# Redesigning a minibinder against a DUF1203 protein

The target was a bacterial DUF1203 domain-containing protein.

Target sequence: MTYQISGLKADAFTHLYGQNERYLKQHGVMRLKVENAPGYPDRISLRDIPAGETALLINHLYQPARTPYYGSHAIYLWEHCTQQGIYINALPPVMTHRLLSLRGFDVQDLLIQADVCEGKAADEMITHFFSHPTVRYIQVHNARQGCYSCRVDRCE

Starting binder sequence: GKYFTLEELFKLLQRMGKEFPAFRKVAKKYMKKNGGDATELIKLIFKAAKKNPEARKAFLKAIKQ

A model of the two together, with the target as the first chain:
Amino acid sequence: MTYQISGLKADAFTHLYGQNERYLKQHGVMRLKVENAPGYPDRISLRDIPAGETALLINHLYQPARTPYYGSHAIYLWEHCTQQGIYINALPPVMTHRLLSLRGFDVQDLLIQADVCEGKAADEMITHFFSHPTVRYIQVHNARQGCYSCRVDRCE
Amino acid sequence: GKYFTLEELFKLLQRMGKEFPAFRKVAKKYMKKNGGDATELIKLIFKAAKKNPEARKAFLKAIKQ
């Protein structure tokens, strides 16, 4: 079976790029300098932001469906990143060295399967989730902090 | 599996469209939709590939490492 992992579209965030601190504060956004890598996973490219680069910390509505699973969380973005990451039957770098919480949703956006795995085991877990035909998509969170990481979709 | 930028994936699709008309149609449909979303592009590719097993096999080979 074939799956894809996609980062967020940059165009939803480009209005925050290069803005002064007053503007960012008005939007509930924090800017910070990345001192060490890894540690600041970008949700657009799905790569860890390199040391010396700038990150934006924002609240992102990762599950907008009107169900009890409606949810948002703080996420990092690599400031000025425009390159949406696309991974086909491959794990993005931000996943492979982290403990993950996988959350499988059906067509009604209801949570019907969940599990935790080491990042390097995520390929097998994703394949397992999608062996259940009612699992429509997976949302991946970092298990320790609980923050949204990325979305996994079936290609077939 | 393979990592792509959206631009790289679209260029691959255009190259394969020279041999497989179904992929040429996908490229046109994607551009008509303002070309914004990797998830949408990949869904269109696999939808077209369902109807053409040789195109599907060629695409999967091209993205495999």

All structures and effects on binding were computed predictions, not measurements.

## Round 1: Thr39→Ala and Arg56→Lys

With Thr39→Ala and Arg56→Lys, predicted affinity was similar to that of the starting binder, which remained the working design. In binder helix 3, Thr39 had hydrogen-bonded to target Ser6, whereas Ala39, lacking a hydroxyl, bonded through its backbone to target Gln4. In helix 4, Lys56 preserved the positive charge and the salt bridge to target Glu156. Elsewhere, binder Lys43 gained a salt bridge to target Asp153, and binder Leu6 lost contact with target Ile86.

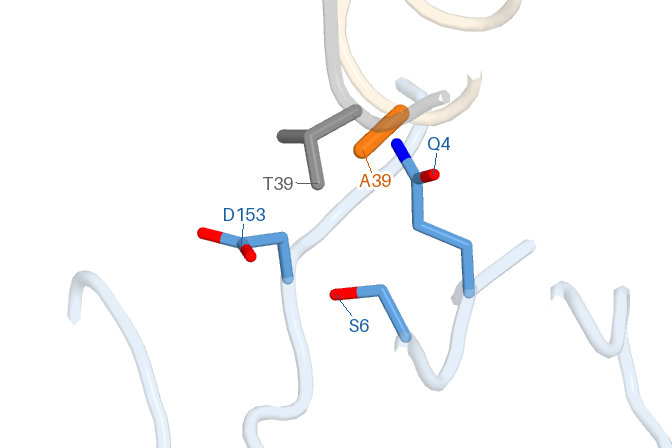
Thr39→Ala, with the old side chain in gray, the new one in orange, and target Gln4, Ser6 and Asp153 in blue. These views use one predicted model apiece and draw its polar contacts as dashes; some don't hold up in repeat predictions, and the text doesn't count them.

## Round 2: Ile42→Val

The Ile42→Val swap was predicted to help binding and was carried forward. From helix 3, Ile42 had rested against target Gln4, Ile88 and Cys155. Valine, one carbon smaller, kept Gln4 and Ile88 but no longer reached Cys155, and binder Phe46 now also met target Ile88. The shorter side chain may have let the aromatic ring, a helical turn away, settle onto that hydrophobic residue.

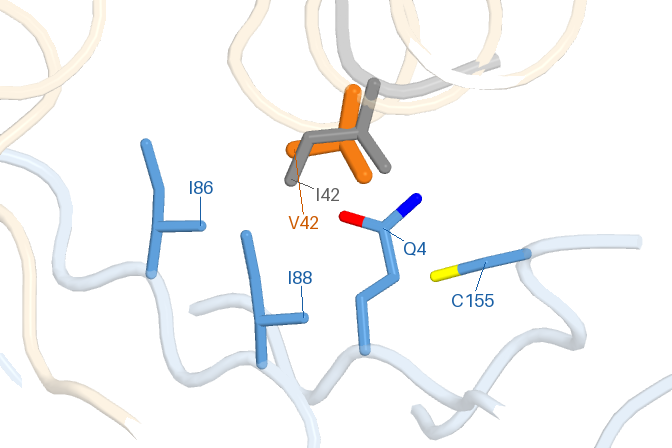
Ile42→Val with target Gln4, Ile86, Ile88 and Cys155.

## Round 3: Asp37→Asn and Ala38→Tyr

With Asp37→Asn and Ala38→Tyr, affinity was expected to fall sharply, and neither swap was kept. Binder Asp37, in the loop before helix 3, had lain against target Lys9. Ala38 had fitted against target Gln84 and Ile86, with its backbone hydrogen-bonded to Gln84. The variant could not be placed reliably on the target. A tyrosine ring plausibly did not fit so close an approach, though removing the negative charge beside target Lys9 could also have mattered.

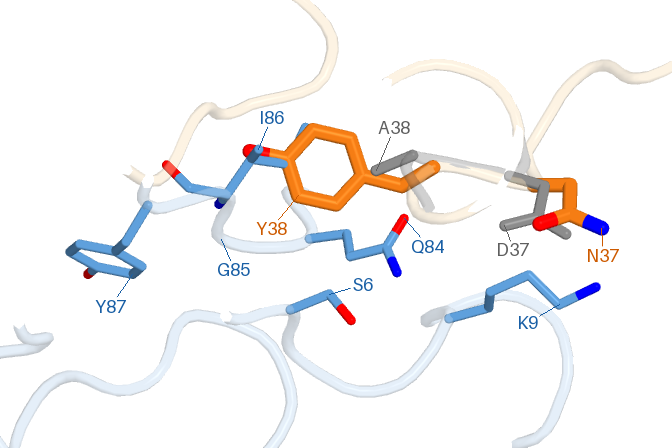
Ala38→Tyr and Asp37→Asn laid onto the earlier design's pose, with target Lys9, Gln84 and Ile86.

## Round 4: Thr39→Ile and Lys50→Tyr

The variant with Thr39→Ile and Lys50→Tyr was predicted to bind much less strongly and was dropped. Both positions lay in helix 3. Thr39 had hydrogen-bonded to target Ser6 and, through its backbone, to target Gln4, while Lys50 had no consistent partner. No dependable complex emerged for the variant. Isoleucine may have crowded a spot where the binder backbone came close to the target, but its effect was not separated from the tyrosine's.

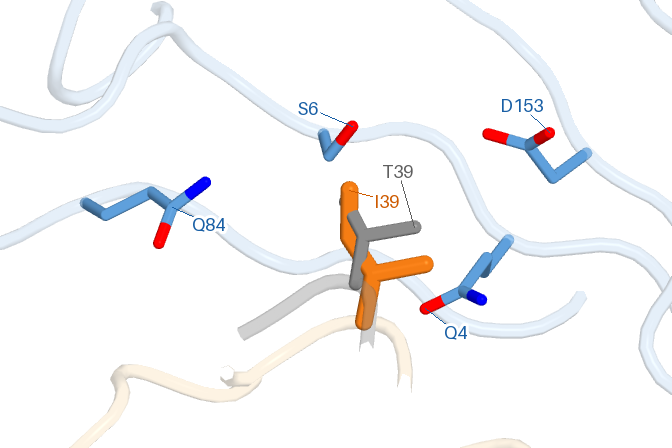
Thr39→Ile with target Gln4, Ser6, Gln84 and Asp153.

## Round 5: Phe4→Gln

Between the working design and the Phe4→Gln variant, the better predicted binder was the working design. Phe4, in the binder's N-terminal loop, had made a backbone-to-backbone hydrogen bond with target Ile86 and laid its ring on target Ile88. Glutamine kept the bond but leaned on target Tyr87 instead, and binder Lys2 lost its backbone bond to target Ile88. Binder Arg56 gained a hydrogen bond to target Thr2, and binder Lys43 no longer sat near the like-charged target Arg151. These changes apparently did not make up for the lost hydrophobic cover.

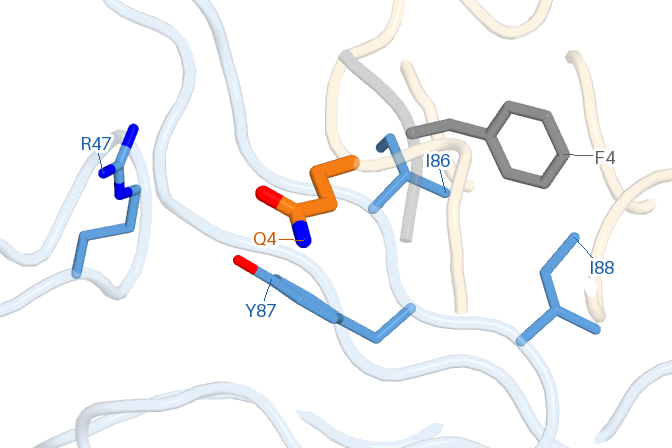
Phe4→Gln with target Arg47, Ile86, Tyr87 and Ile88.

## Round 6: Phe46→Arg

For Phe46→Arg, computed affinity was far lower than that of the working design, and phenylalanine was retained. Its ring had projected from helix 3 onto target Thr2, Ile88 and Cys155. With arginine, the binder had no well-defined position on the target. The likely cause was the replacement of a flat hydrophobic ring with a flexible, charged side chain on a largely nonpolar patch.

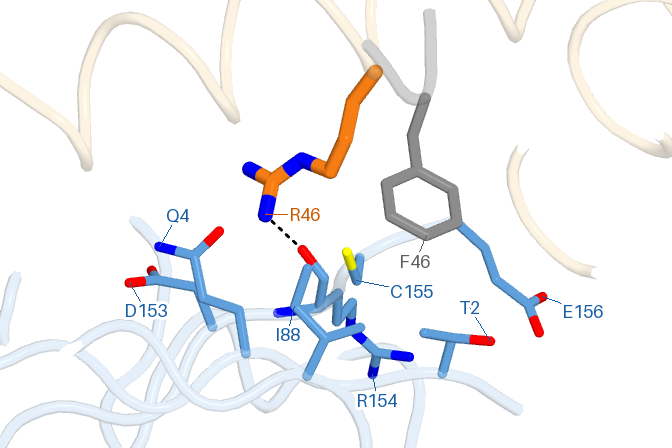
Phe46→Arg with target Thr2, Ile88, Cys155 and their neighbors.

## Round 7: Thr39→Ala

On its own, Thr39→Ala helped predicted binding and entered the working design. Alanine gave up the hydrogen bond to target Ser6 and kept the backbone bond to target Gln4. The hydroxyl therefore seemed dispensable, and a small side chain may have suited this close approach, consistent with round 4. The same swap had brought no gain in round 1, but there it came with Lys56 and position 42 was still isoleucine. Either difference could have masked a benefit.

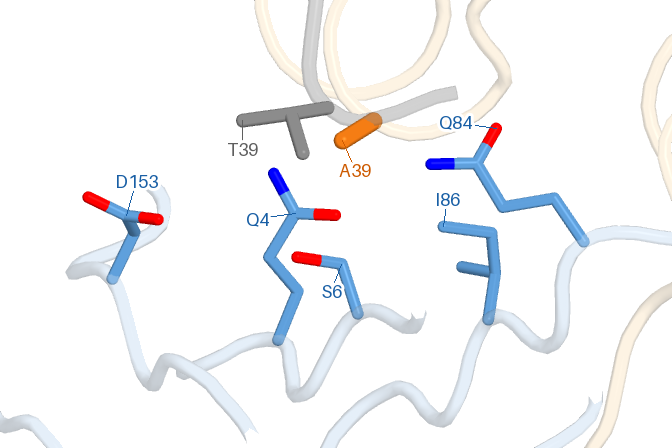
Thr39→Ala with target Gln4, Ser6, Gln84, Ile86 and Asp153.

## Round 8: Asp37→Asn and Val42→Leu

After Asp37→Asn and Val42→Leu, affinity was expected to decrease greatly, so the pair was set aside. Asp37 had touched target Lys9 and hydrogen-bonded to target Gln84, and Val42 had nestled against target Gln4 and Ile88. The variant's placement was too uncertain to assign contacts. Leucine is larger than valine and branches farther from the backbone, so it may have fitted poorly. However, Asn37 was also present in the steep decline of round 3 and remained a suspect.

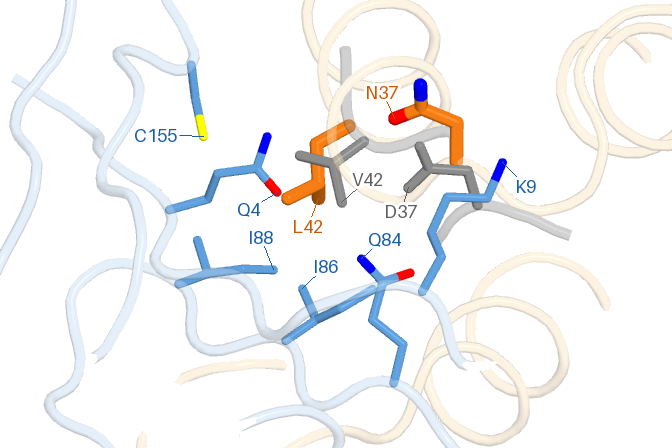
Val42→Leu and Asp37→Asn with target Gln4, Lys9, Gln84 and Ile88.

## Round 9: Glu8→Ser

The Glu8→Ser variant was predicted to bind more strongly and became the working design. Neither residue at this helix 1 position made lasting contact with the target. The swap removed a negative charge, but the contacts did not explain the gain.

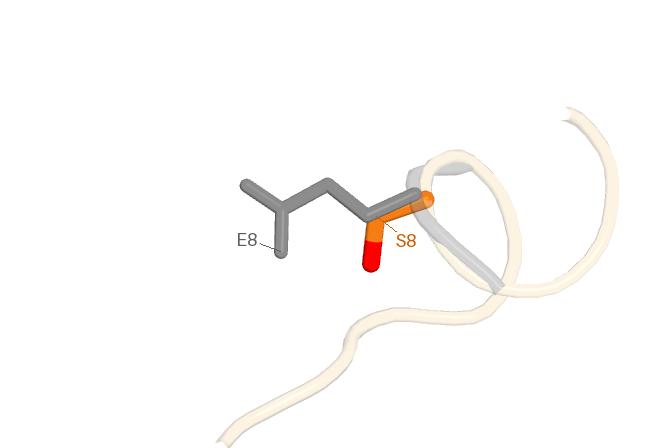
Glu8→Ser, with no target residue close enough to be drawn.

## Round 10: Ile63→Val

Of the working design and the Ile63→Val variant, neither was the better predicted binder, so isoleucine stayed. Both side chains reached from helix 4 to target Ile88. Valine keeps isoleucine's branched, nonpolar character, which was apparently enough for this contact.

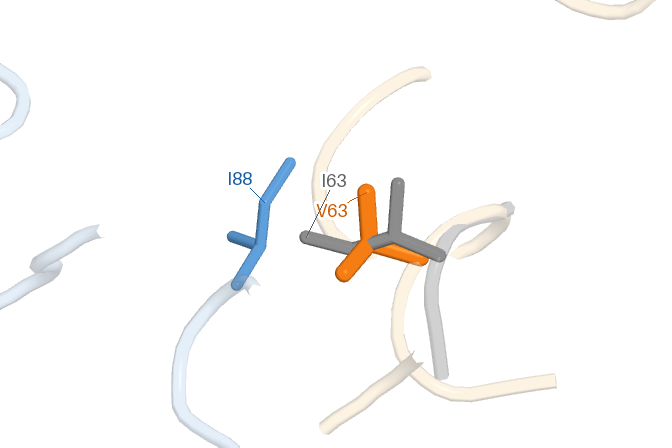
Ile63→Val with target Ile88.

## Round 11: Phe4→Gln and Lys47→Arg

For Phe4→Gln with Lys47→Arg, modelled affinity was lower, and the working design stood. Phe4 by now covered both target Ile86 and Ile88. Glutamine kept the packing and backbone bond with Ile86 but left Ile88, as did the backbone of binder Lys2. Position 47, in helix 3, had no regular target partner as either residue. Binder Tyr3 gained contact with target Gly85, and binder Arg56 bonded to the backbone of target Cys155 and Glu156. Given round 5, glutamine was the probable cause of the decline.

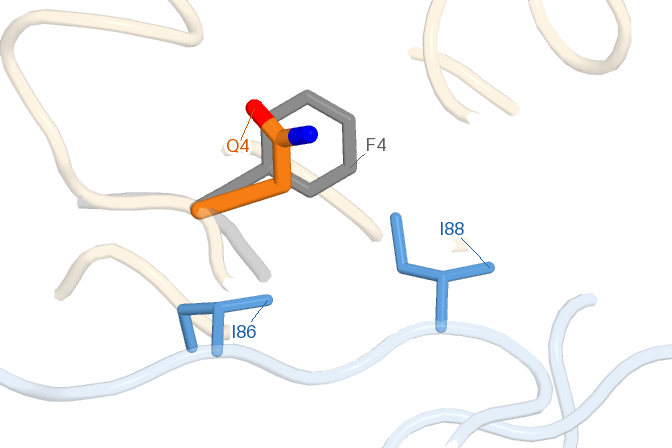
Phe4→Gln with target Ile86 and Ile88.

## Round 12: Leu6→Val

The Leu6→Val swap hurt predicted binding and was discarded. Leu6, in helix 1, no longer had a stable target contact, and valine only grazed target Gln84, so the interface offered little explanation. Valine's weaker tendency to form a helix was one possible reason.

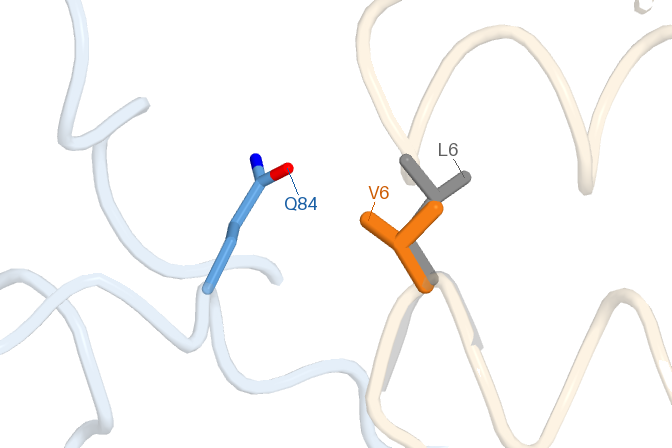
Leu6→Val with target Gln84.

## Round 13: Phe4→Gln and Lys64→Asn

With Phe4→Gln and Lys64→Asn, affinity was expected to decrease, and both were left behind. Glutamine again held on to target Ile86 while giving up target Ile88. Binder Lys2 lost its backbone bond to Ile88 and binder Asp37 its bond to target Gln84, although binder Arg56 gained one to target Thr2. Position 64, in helix 4, did not engage the target steadily before or after, which again pointed to position 4.

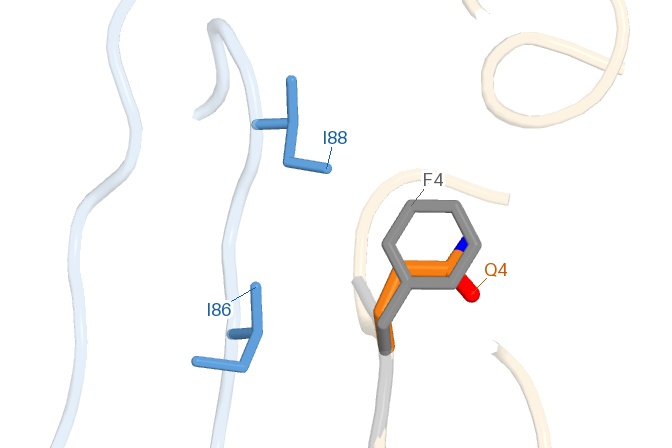
Phe4→Gln beside target Ile86 and Ile88.

## Round 14: Phe4→Asp and Arg56→Met

The variant with Phe4→Asp and Arg56→Met was computed to bind far less strongly and was not adopted. Aspartate kept the backbone bond to target Ile86, touched target Tyr87 and formed a salt bridge with target Arg47, but it covered neither Ile86 nor Ile88. Binder Tyr3 came off target Tyr87 and binder Lys2 lost its backbone bond, while binder Val42 picked up target Ile86. Met56 lost arginine's faint contacts with target Thr2, Cys155 and Glu156. The salt bridge seemed a poor substitute for hydrophobic packing, though methionine may have added to the loss.

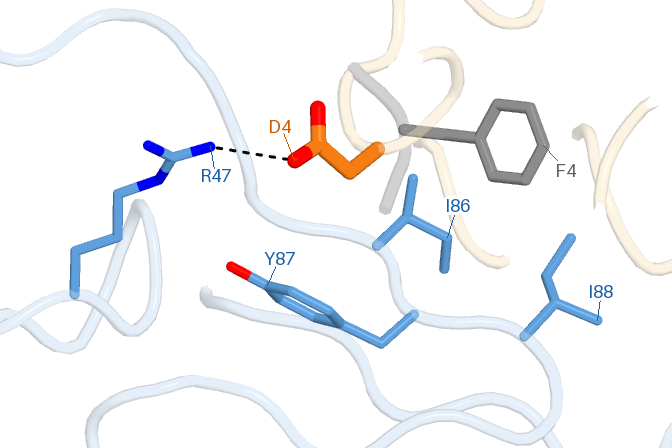
Phe4→Asp with target Arg47, Ile86, Tyr87 and Ile88.

## Round 15: Leu6→Glu

Between the working design and the Leu6→Glu variant, the prediction favored neither, and leucine stayed. Glutamate brushed target Gln83 and Gln84, where leucine had made no persistent contact. Binder Asp37 traded its hydrogen bond to target Gln84 for a salt bridge with target Lys9. Glutamate, like leucine, suits a helix, which may be why it was tolerated where valine was not.

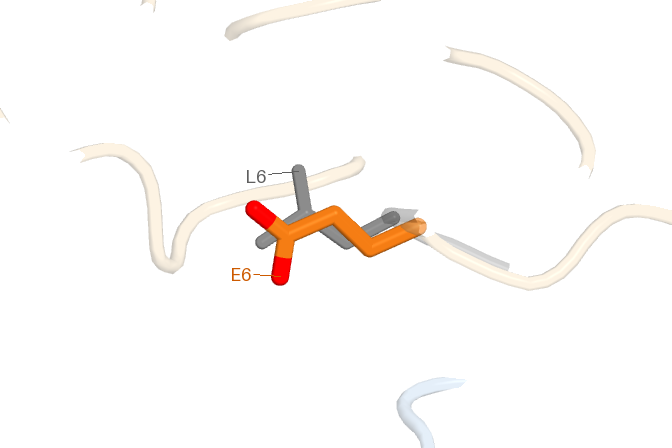
Leu6→Glu, with no target residue near enough to be drawn.

## Round 16: Phe4→Leu and Leu60→His

For Phe4→Leu with Leu60→His, predicted affinity was lower, leaving the working design unchanged. Leu4 preserved phenylalanine's backbone bond to target Ile86 and its packing against Ile86 and Ile88. Binder Lys2 lost its backbone bond, while binder Tyr3 gained contacts with target Ser45 and Arg47 and a hydrogen bond to the backbone of target Gln83. In helix 4, His60 pressed against target Thr2, which Leu60 had only skimmed. The more polar histidine may have disturbed local packing, but this round could not separate the swaps.

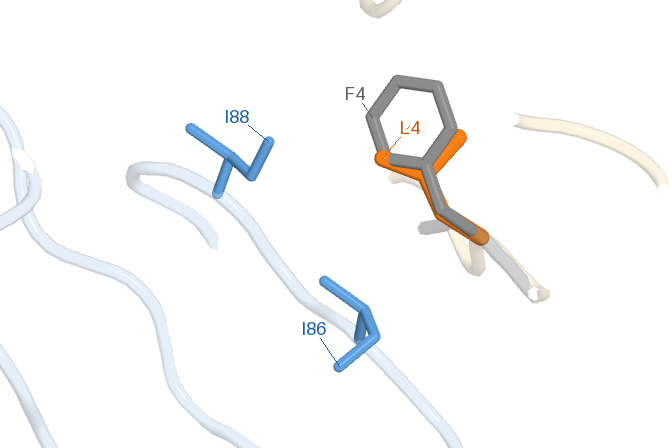
Phe4→Leu with target Ile86 and Ile88.

## Round 17: Phe10→Met and Ile63→Val

Together, Phe10→Met and Ile63→Val were predicted to help binding, and both were carried forward. Val63 met target Ile88 as isoleucine had, and position 10, in helix 1, had no sustained target contact in either form. Valine alone had been neutral on the same background in round 10, so the gain seemed to need methionine, by itself or in combination. The contacts did not show why.

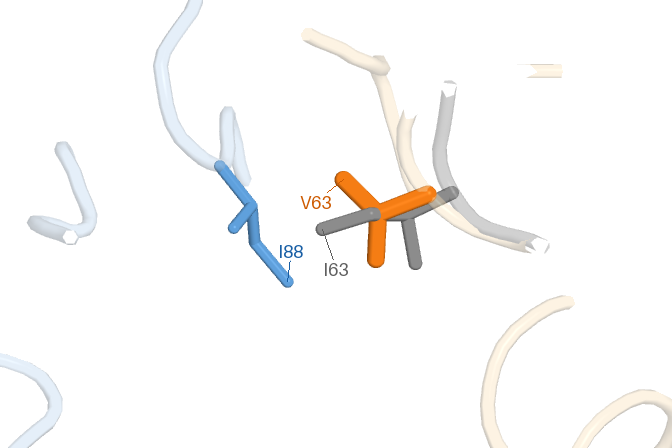
Ile63→Val beside target Ile88.

## Round 18: Phe4→Leu and Leu6→Glu

With Phe4→Leu and Leu6→Glu, affinity was expected to increase, and both joined the working design. Leu4 kept the backbone bond to target Ile86 and the hydrophobic cover over Ile86 and Ile88, while position 6 had no settled target partner before or after. As in round 16, binder Tyr3 gained target Ser45, Arg47 and the Gln83 backbone. Binder Asp37 lost its bond to target Gln84, and binder Lys2 its bond to target Ile88.

The Lys2 bond had disappeared with every swap at position 4, including this one, so lost hydrophobic packing seemed the better explanation for the glutamine and aspartate results. This round also cast suspicion on His60 in round 16, although Leu4 was never tested alone and the background had changed.

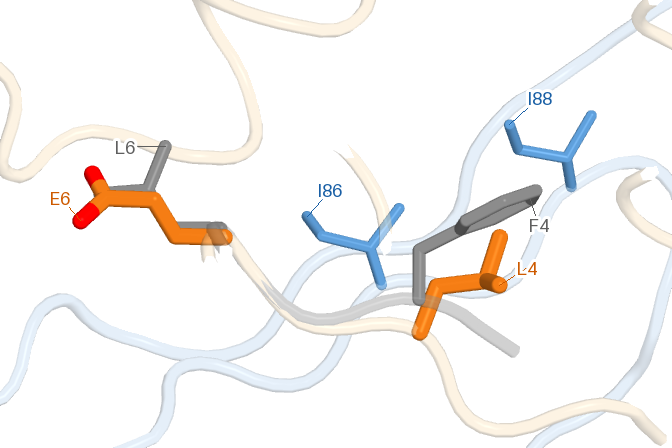
Phe4→Leu and Leu6→Glu with target Ile86 and Ile88.

## Round 19: Glu7→Met and Phe59→Asp

The variant with Glu7→Met and Phe59→Asp was predicted to bind much less strongly and was rejected. Glu7, in helix 1, had made only glancing contact with target Gln83, whereas Phe59, in helix 4, had rested on target Ile88. No trustworthy arrangement of the new complex was obtained. A carboxylate is costly to bury against a nonpolar side chain, which made Asp59 the likelier cause, though it was not isolated.

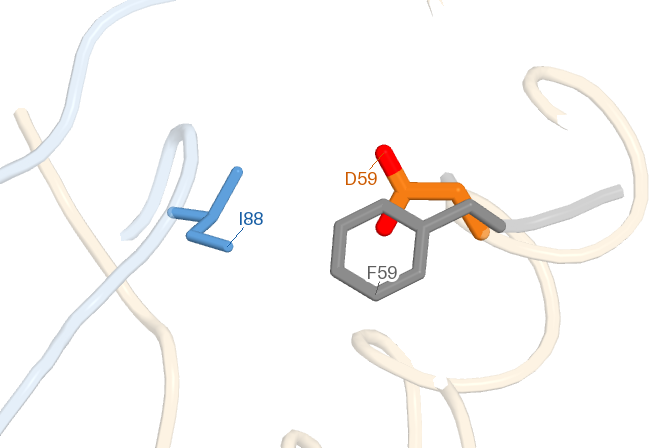
Phe59→Asp laid onto the earlier design's pose, with target Ile88.

## The final design

The best design overall came from round 18 and was predicted to bind far better than the start. It carried Phe4→Leu, Leu6→Glu, Glu8→Ser, Phe10→Met, Thr39→Ala, Ile42→Val and Ile63→Val, and its interface was modelled with confidence.

Final binder sequence: GKYLTEESLMKLLQRMGKEFPAFRKVAKKYMKKNGGDAAELVKLIFKAAKKNPEARKAFLKAVKQ

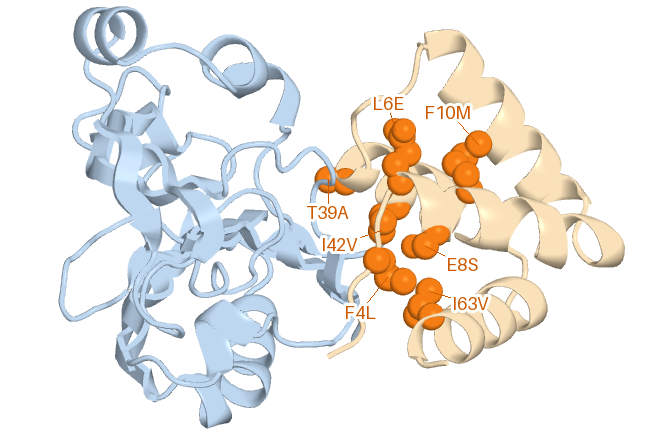
The final complex, with the target in pale blue, the binder in pale orange and the side chains that differ from the start as orange spheres.

## What this target wants from a binder

The predictions favored hydrophobic cover over the target strand bearing Ile86 and Ile88. Binder Leu4, Val42, Phe46, Phe59 and Val63 converged on Ile88. Position 4 accepted leucine or phenylalanine, position 42 did best with valine, and position 63 took valine or isoleucine. Positions 46 and 59 kept their aromatic rings, though only charged replacements were tried.

Around that center, the favored design held a backbone bond from binder position 4 to target Ile86 and had alanines at 38 and 39, whose backbones bonded to target Gln84 and Gln4. Binder Tyr3 spread across target Ser45, Arg47, Gly85 and Tyr87. The acidic binder Asp37 paired with target Lys9, and binder Arg56 hydrogen-bonded to target Thr2 and the Cys155 backbone.

The predictions disfavored glutamine at binder position 4, valine at 6 and arginine at 46. Paired swaps argued, less certainly, against aspartate at 4 or 59, bulk at 38 or 39, asparagine at 37, leucine at 42 and histidine at 60. New polar contacts did not appear to compensate for lost packing on target Ile88, while swaps at binder positions 8 and 10 suggested that predicted binding could also improve through residues outside the interface.